Side-chain effects in a nanobody designed against ribosomal protein bL21c

The site on large ribosomal subunit protein bL21c poses a mixed chemical problem. Its strands and loops place hydrophobic side chains beside charged groups and exposed backbone, so a binder has to cover nonpolar surface without leaving polar atoms buried and unpaired. Every structure and binding effect described here is a computational prediction, not a measurement.

Target sequence: MLYAIIEADGKQMWIEPGKYYDVNYIPGEPGDYIQFNKVLVLRQENDIYVGKPCIQSIIIKAKILKHLKSKKITVFKIKPKKNSRKKQGHRQKLTRLLIEEFYNQI

Starting nanobody (VHH) sequence: QVQLQESGGGLVQAGGSLRLSCTTSGFTRSLSFLSWFRQAPGEEREFVGRIYVISNPTRYADSVKGRFTISRDNAKNTFYLQMNSLKTEDTAVYYCAAYDSSSWDDYWGQGTQVTVSS

Co-folded model of the target and the binder:
């Protein structure tokens, strides 16, 4: 069993090689690679490594698959102003990343 | 903390060439990409180009495509902006920047002046 827990975008994320995840927008085109370096926990088979606070030797390689918008949300106002009472659709820009491999950097 | 320092700016005649350098130091192993921006007096800062650390693909603004080239020397922790066929509208302060995807942080240099005279 192979997974890691990383800190990215201020959140902790459980990631596994070969799976994709949606994160806040990152500049790039499909096929470009980015990396993450805040690895908090790594599981390899029966071994679990826990960082203090991070495991310094592990880099997570991720490929940009596409950019998208999140599901639209509606914001209700408790005390709406007369001319500003307008339902606004808000959709956060996201980037879909494929987690490819955990890279051990010497 | 990443520190960036630009160098190589100066005065050059139109049609000439200039190479800018950006030296990176500090915690640089987790950077995802490095960029050049520029800002002319009274203008907003403008994207010039970017190089990704993994496999080193590059991207450029349309205004400089074909004239400017970005490259890296990992051994020197330096990346470059080669500027050819310079025009007077390329006159600006040029900034390098680095992006760390894990921290959502952009780190900026102090800038280097490029002046293109006719």
């Amino acid at each position: 069993m192979l997974y890691a827990i990383i800190e990215a975008d201020g959140k902790q994320m459980w990631i596994e090689p070969g799976k994709y995840y949606d994160v806040n927008y990152i500049p790039g085109e499909p096929g470009d690679y980015i990396q993450f370096n805040k690895v908090l926990v790594l599981r390899q088979e029966n071994d679990i490594y826990v960082g203090k606070p991070c495991i310094q030797s592990i880099i997570i390689k991720a490929k940009i698959l596409k950019h998208l918008k999140s599901k639209k949300i509606t914001v209700f106002k408790i005390k709406p102003k007369k001319n500003s009472r307008k339902k606004q659709g808000h959709r956060q820009k996201l980037t879909r990343l494929l987690i490819e491999e955990f890279y051990n950097q010497i | 903390q990443v520190q960036l320092q630009e160098s190589g700016g100066g005065l050059v005649q139109a049609g000439g060439s200039l190479r800018l350098s950006c030296t990176t130091s500090g915690f640089t192993r987790s950077l995802s990409f490095l960029s050049w921006f520029r800002q002319a007096p009274g203008e907003e800062r403008e994207f010039v180009g970017r190089i990704y650390v993994i496999s080193n693909p590059t991207r450029y603004a349309d205004s400089v495509k074909g004239r400017f080239t970005i490259s890296r020397d990992n051994a020197k922790n330096t990346f470059y902006l080669q500027m050819n066929s310079l025009k007077t509208e390329d006159t600006a302060v040029y900034y390098c920047a680095a992006y760390d995807s894990s921290s959502w942080d952009d780190y900026w240099g102090q800038g280097t002046q490029v002046t293109v005279s006719s």

Numbering runs sequentially along each chain and follows no antibody scheme. Target residues are labelled as such, and all others belong to the binder.

In the starting design, the backbones of R29 and L31 in CDR1 hydrogen-bond to target Q35, while S32 and F33 rest on target I34 and P27. In CDR2, Y52 meets target D32, I54 meets target Q35 and K61, and R59 forms salt bridges with target E29 and D32. CDR3 sets Y99 on target I26, S101 on target F36, S102 on target K38, and W104 against target D9, N24 and I26. Each variant is built on and compared with the current lead, initially this design.

The binder receives F33G+S103D, and the predicted outcome is a decline in binding. In the lead, F33 lies against target P27 and S103 has no stable partner. The variant cannot be placed on the target with confidence. Losing an aromatic ring against proline is a plausible cause, but the effects of the mutations cannot be separated.

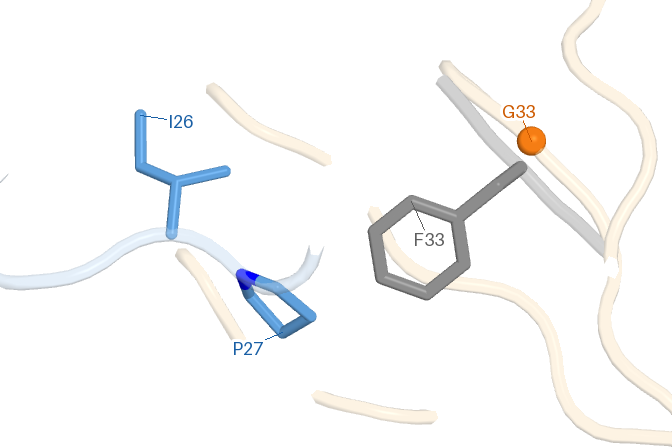
F33G near target I26 and P27, with the old side chain in gray, the new residue in orange and target residues in blue. Each close-up shows one of several predicted models, with close polar atoms joined by dashes; the text follows the consensus of the predictions, so the two can differ.

For S32A, the prediction is looser binding. S32 touches target I34 and hydrogen-bonds to the backbone of target Q35, whereas the alanine variant has no reliable bound structure. Because the mutation removes only the hydroxyl, that bond to the target strand probably matters.

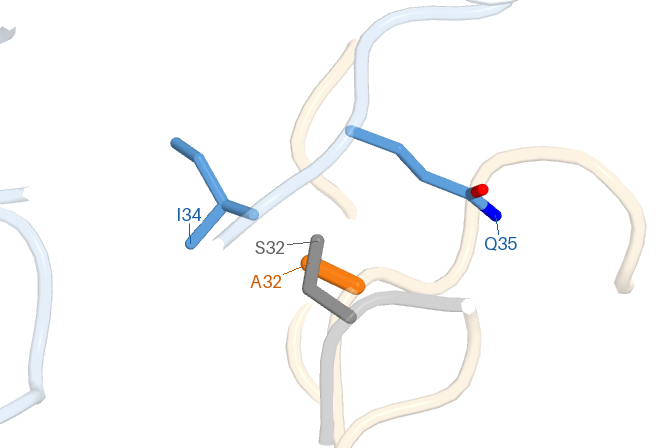
S32A beside target I34 and Q35.

With S101R in place, predicted binding falls. The serine sits against target F36, and the arginine variant has no well-defined binding position. A long, charged side chain may be hard to fit beside this aromatic residue.

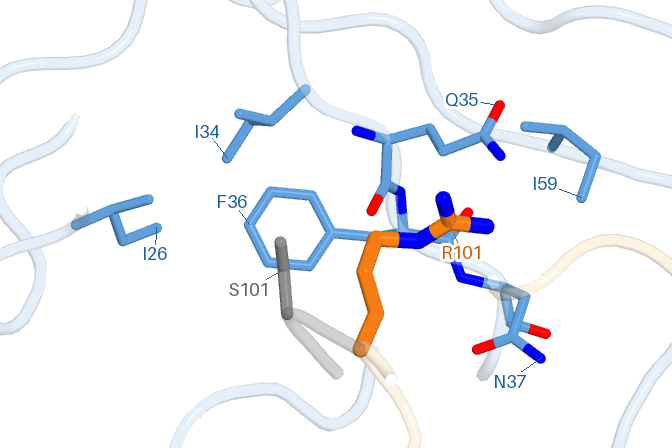
S101R laid onto the earlier design's pose, near target I34, Q35, F36 and N37.

Under R50N+W104K, computed affinity goes down. R50 only grazes target P27, while W104 lies against target D9, N24 and I26. The variant's contacts are uncertain. Trading a broad indole for a flexible cation looks like the greater disruption, although R50N may contribute.

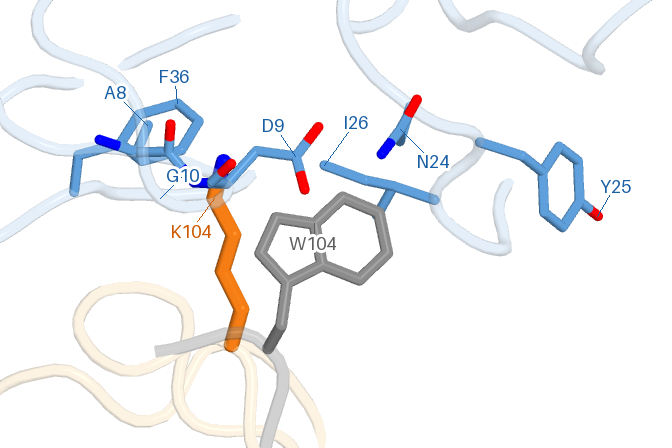
W104K laid onto the earlier design's pose, near target D9, N24, I26 and F36.

S101V reads as a probable loss in modelled affinity. The serine's contact with target F36 gives way to a complex too uncertain to interpret. Valine might seem a good neighbor for phenylalanine, but together with S101R this result suggests that the position prefers something small and polar.

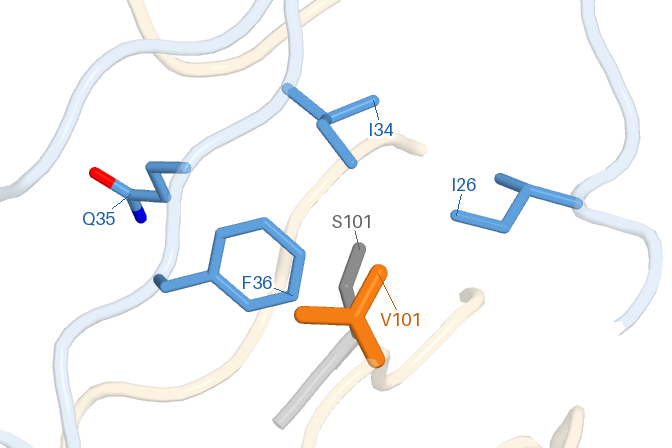
S101V among target I26, I34, Q35 and F36.

The binder receives Y99W, and the predicted outcome is a large improvement. Tyrosine contacts target I26, and tryptophan keeps that contact while extending to target P27. Nearby, S102 gains a hydrogen bond to target K38. The larger ring probably covers this nonpolar stretch of loop more fully. Y99W is carried forward in the current lead.

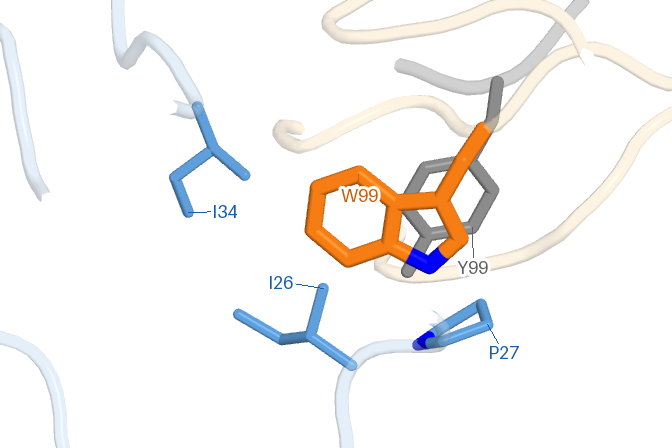
Y99W beside target I26, P27 and I34.

For R29Q, predicted binding is about the same as that of the current lead. There, R29 makes hydrogen bonds through its backbone to target Q35 and N37 and also bonds to the backbone of target Q56. Glutamine retains only the bond to target Q35, which suggests that the others add little. The lead keeps R29.

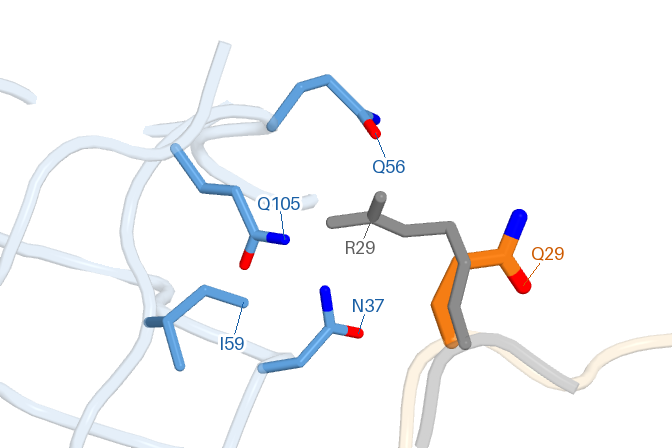
R29Q near target N37, Q56 and I59.

With I54L in place, computed binding stays roughly level. Isoleucine touches target Q35 and K61, while leucine reaches only target Q35. S101 also loses a hydrogen bond that it makes to the backbone of target Q35 in this lead. A similar aliphatic side chain appears tolerable despite these losses, and I54 is retained.

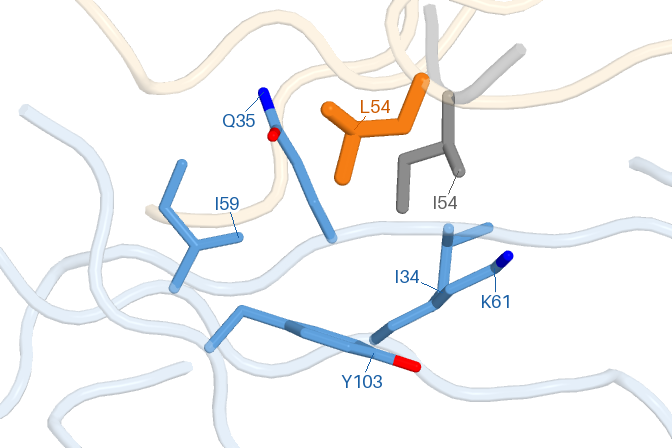
I54L near target I34, Q35 and K61.

Under R50Y, predicted affinity goes down sharply. R50 makes only glancing contact with target P27 and G28, yet the tyrosine variant cannot be positioned reliably. Those contacts do not explain so large an effect. A rigid ring may crowd the loop, or the positive charge may be useful near target E29 and D32.

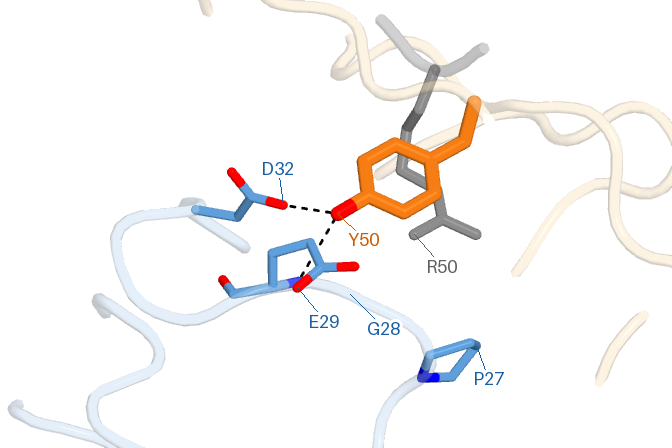
R50Y near target P27, G28, E29 and D32.

I54N+W104I reads as a large loss in modelled affinity. In the current lead, I54 meets target Q35 and K61. W104 nestles among target A8, D9, V23, N24, I26 and F36 and hydrogen-bonds to the backbone of target N24 and Y25. No dependable complex emerges for the variant. Isoleucine has neither the indole's breadth nor its NH donor, a likely cost, though the polar residue at 54 may share the blame.

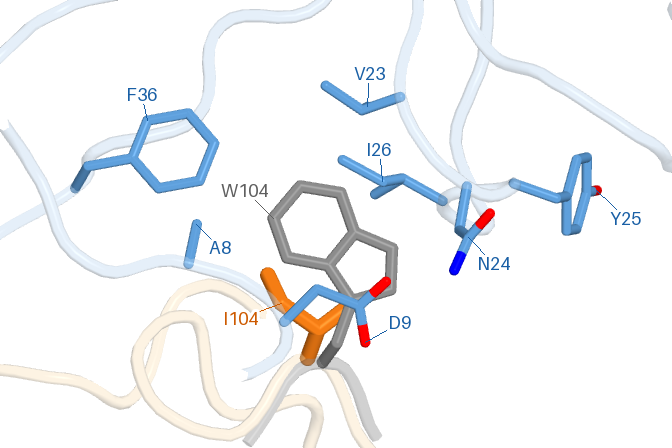
W104I among target A8, D9, V23, N24, Y25, I26 and F36.

The binder receives Y52N, and the computed outcome is a large improvement in binding. Tyrosine touches and hydrogen-bonds to target D32. Asparagine still touches that residue, but also lies against target Y33 and bonds to its backbone. F33 gains contact with target G28 and D32, and R29 with target I59. The salt bridge from R59 to target D32 is lost, as are the hydrogen bonds from R29 to target N37 and from S102 to target K38. The shorter amide plausibly lets the binder settle closer to the strand. Y52N joins Y99W in the current lead.

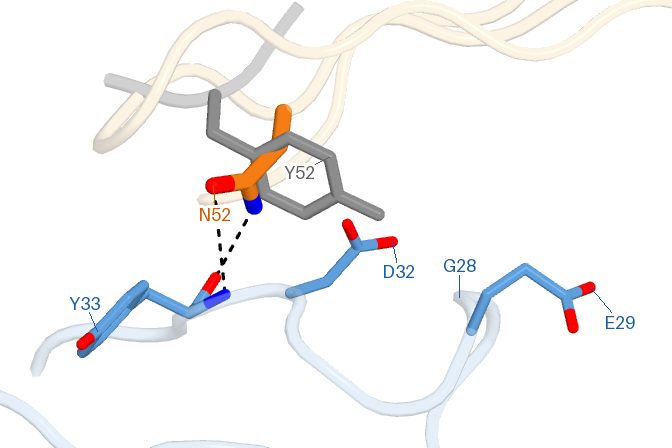
Y52N beside target G28, E29, D32 and Y33.

For F33V, the prediction is much looser binding. F33 now spans target P27, G28, D32 and I34, while valine reaches only target P27. L31 loses its backbone bond to target Q35, and N52 its packing against target Y33. R50 gains contact with target G28 and a salt bridge to target E29, but these apparently cannot replace the ring's coverage.

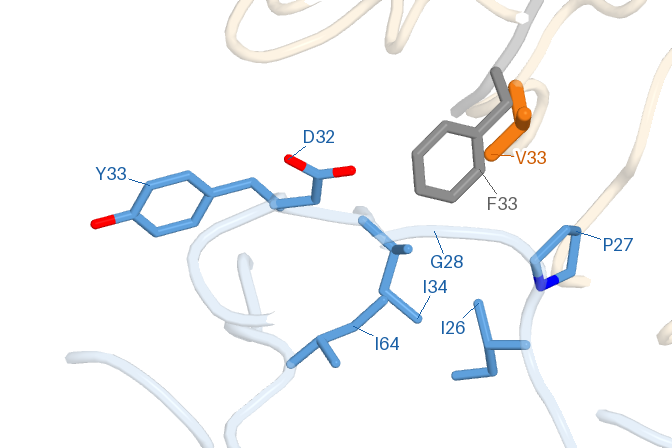
F33V near target P27, G28, D32 and I34.

With S32F+S101M in place, predicted binding falls steeply. Both serines hydrogen-bond to the backbone of target Q35, whereas their replacements merely touch target I34, and position 101 leaves target F36. R29 and L31 also lose their backbone bonds to target Q35, and R29 parts from target I59. Bulky groups without a hydroxyl probably hold the binder away from the strand, though neither mutation is tested alone.

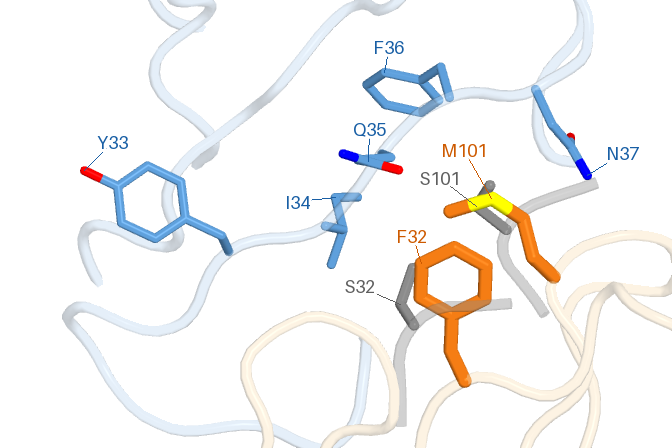
S32F+S101M along target Y33, I34, Q35, F36 and N37.

Under W99F, computed affinity goes far down. Tryptophan covers target I26, P27 and I34 in this lead, and phenylalanine misses target I34. The bonds from L31 and S32 to target Q35 disappear, along with the contact between S55 and target Y33. New contacts from F33 to target I64, R50 to target G28 and R59 to the backbone of target P30 do not compensate. Since tyrosine is also inferior here, the reach of the fused ring appears important.

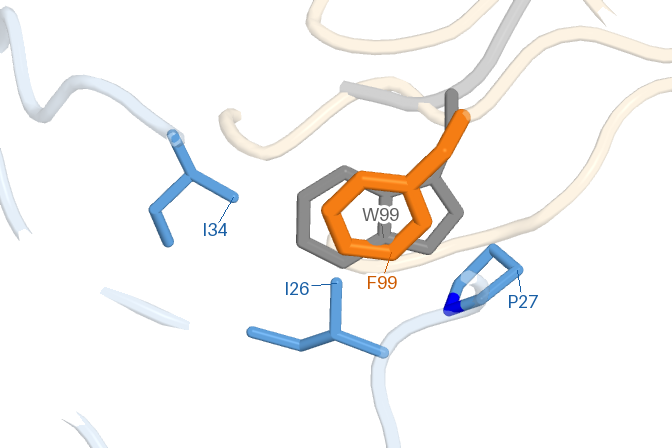
W99F beside target I26, P27 and I34.

I54R+S101T reads as a large loss in predicted affinity. Arginine keeps the isoleucine's contacts with target Y33, I34 and Q35 but loses target K61, possibly through charge repulsion. Threonine preserves the serine's interactions and adds target I34. Although R59 regains its salt bridge to target D32, L31 and S32 lose their bonds to target Q35 and N52 no longer rests on target Y33. Either mutation could be disturbing the fit along the strand.

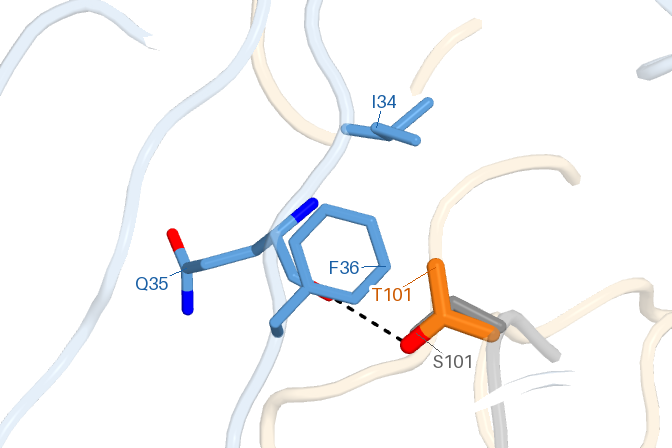
S101T beside target I34, Q35 and F36.

The binder receives S101G+S102K, and the predicted outcome is a large decline in binding. Glycine gives up the contact with target F36 and the bond to target Q35. Lysine stays against target K38 but lacks the backbone-to-backbone bond that S102 makes with target D9, and R29 loses target I59. An emptied position 101 and adjacent positive charges are both plausible costs.

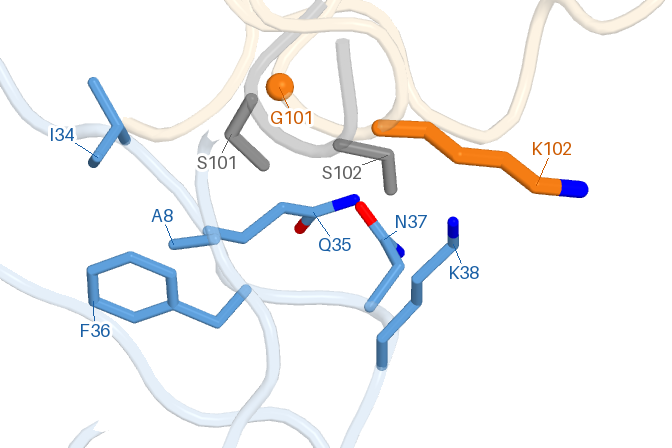
S101G+S102K near target Q35, F36, N37 and K38.

For W99F+W104E, the prediction is much looser binding. In the lead, W99 covers target I26, P27 and I34, and W104 lies between target A8, V23, I26 and F36. The variant has no trustworthy bound arrangement. W99F is already damaging alone, so the share due to W104E is unknown, although a carboxylate should suit this largely nonpolar patch beside target D9 poorly.

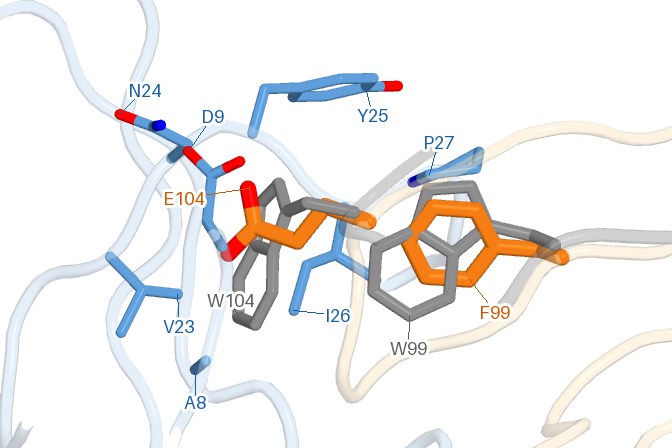
W99F+W104E near target A8, D9, V23, N24, I26 and P27.

With P57R+S102N in place, predicted binding rises. Proline only brushes target D32, whereas arginine forms a salt bridge with it, lies against target G31 and hydrogen-bonds to the backbone of target P30 and G31. N102 keeps the serine's backbone bond to target D9 and contact with target K38, and adds a hydrogen bond to target N37. Either mutation may supply the gain. R29 and L31 lose their backbone bonds to target Q35, so these bonds appear dispensable here. Both mutations are carried forward.

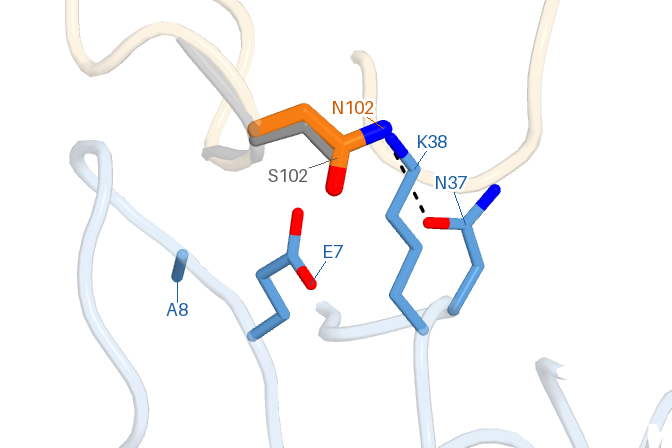
S102N near target E7, A8, N37 and K38.

The best design overall is Y52N+P57R+Y99W+S102N. It is predicted to bind far better than the starting design, and its interface is modelled with confidence.

Final sequence: QVQLQESGGGLVQAGGSLRLSCTTSGFTRSLSFLSWFRQAPGEEREFVGRINVISNRTRYADSVKGRFTISRDNAKNTFYLQMNSLKTEDTAVYYCAAWDSNSWDDYWGQGTQVTVSS

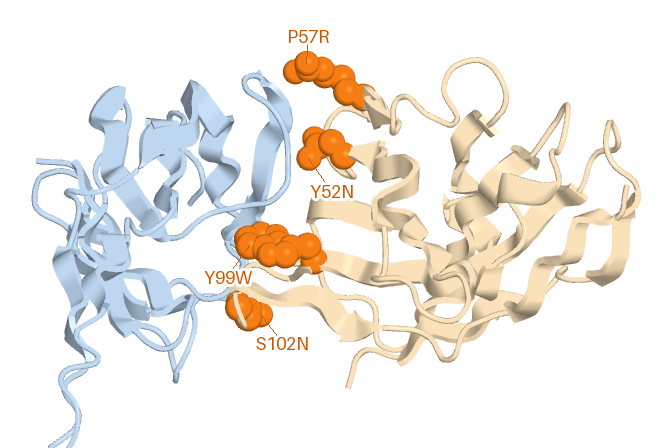
The whole final complex, with the target in pale blue, the binder in pale orange and the side chains that differ from the start as orange spheres.

The predictions favor large aromatic side chains over the target's nonpolar surface. Tryptophan at 99 covers target I26, P27 and I34, and phenylalanine at 33 covers target P27, G28, D32, I34 and I64. Tryptophan at 104 combines broad packing with bonds to the backbone of target N24 and Y25, although it is only ever replaced alongside another mutation. Along the target strand from D32 to F36, the preference is for short polar side chains that can bond to backbone: serine at 32 and 101, and asparagine at 52.

Around these, the predictions favor arginine at 50, arginines at 57 and 59 facing target D32 and E29, an aliphatic residue at 54, and asparagine at 102 beside target N37, with the evidence for 57 and 102 coming as a pair. Position 29 tolerates glutamine. The changes to avoid are shrinking the aromatics at 33, 99 and 104, enlarging the serines at 32 and 101 or removing their hydroxyls, placing tyrosine at 50 and, more tentatively, adding positive charge beside target K38 or K61.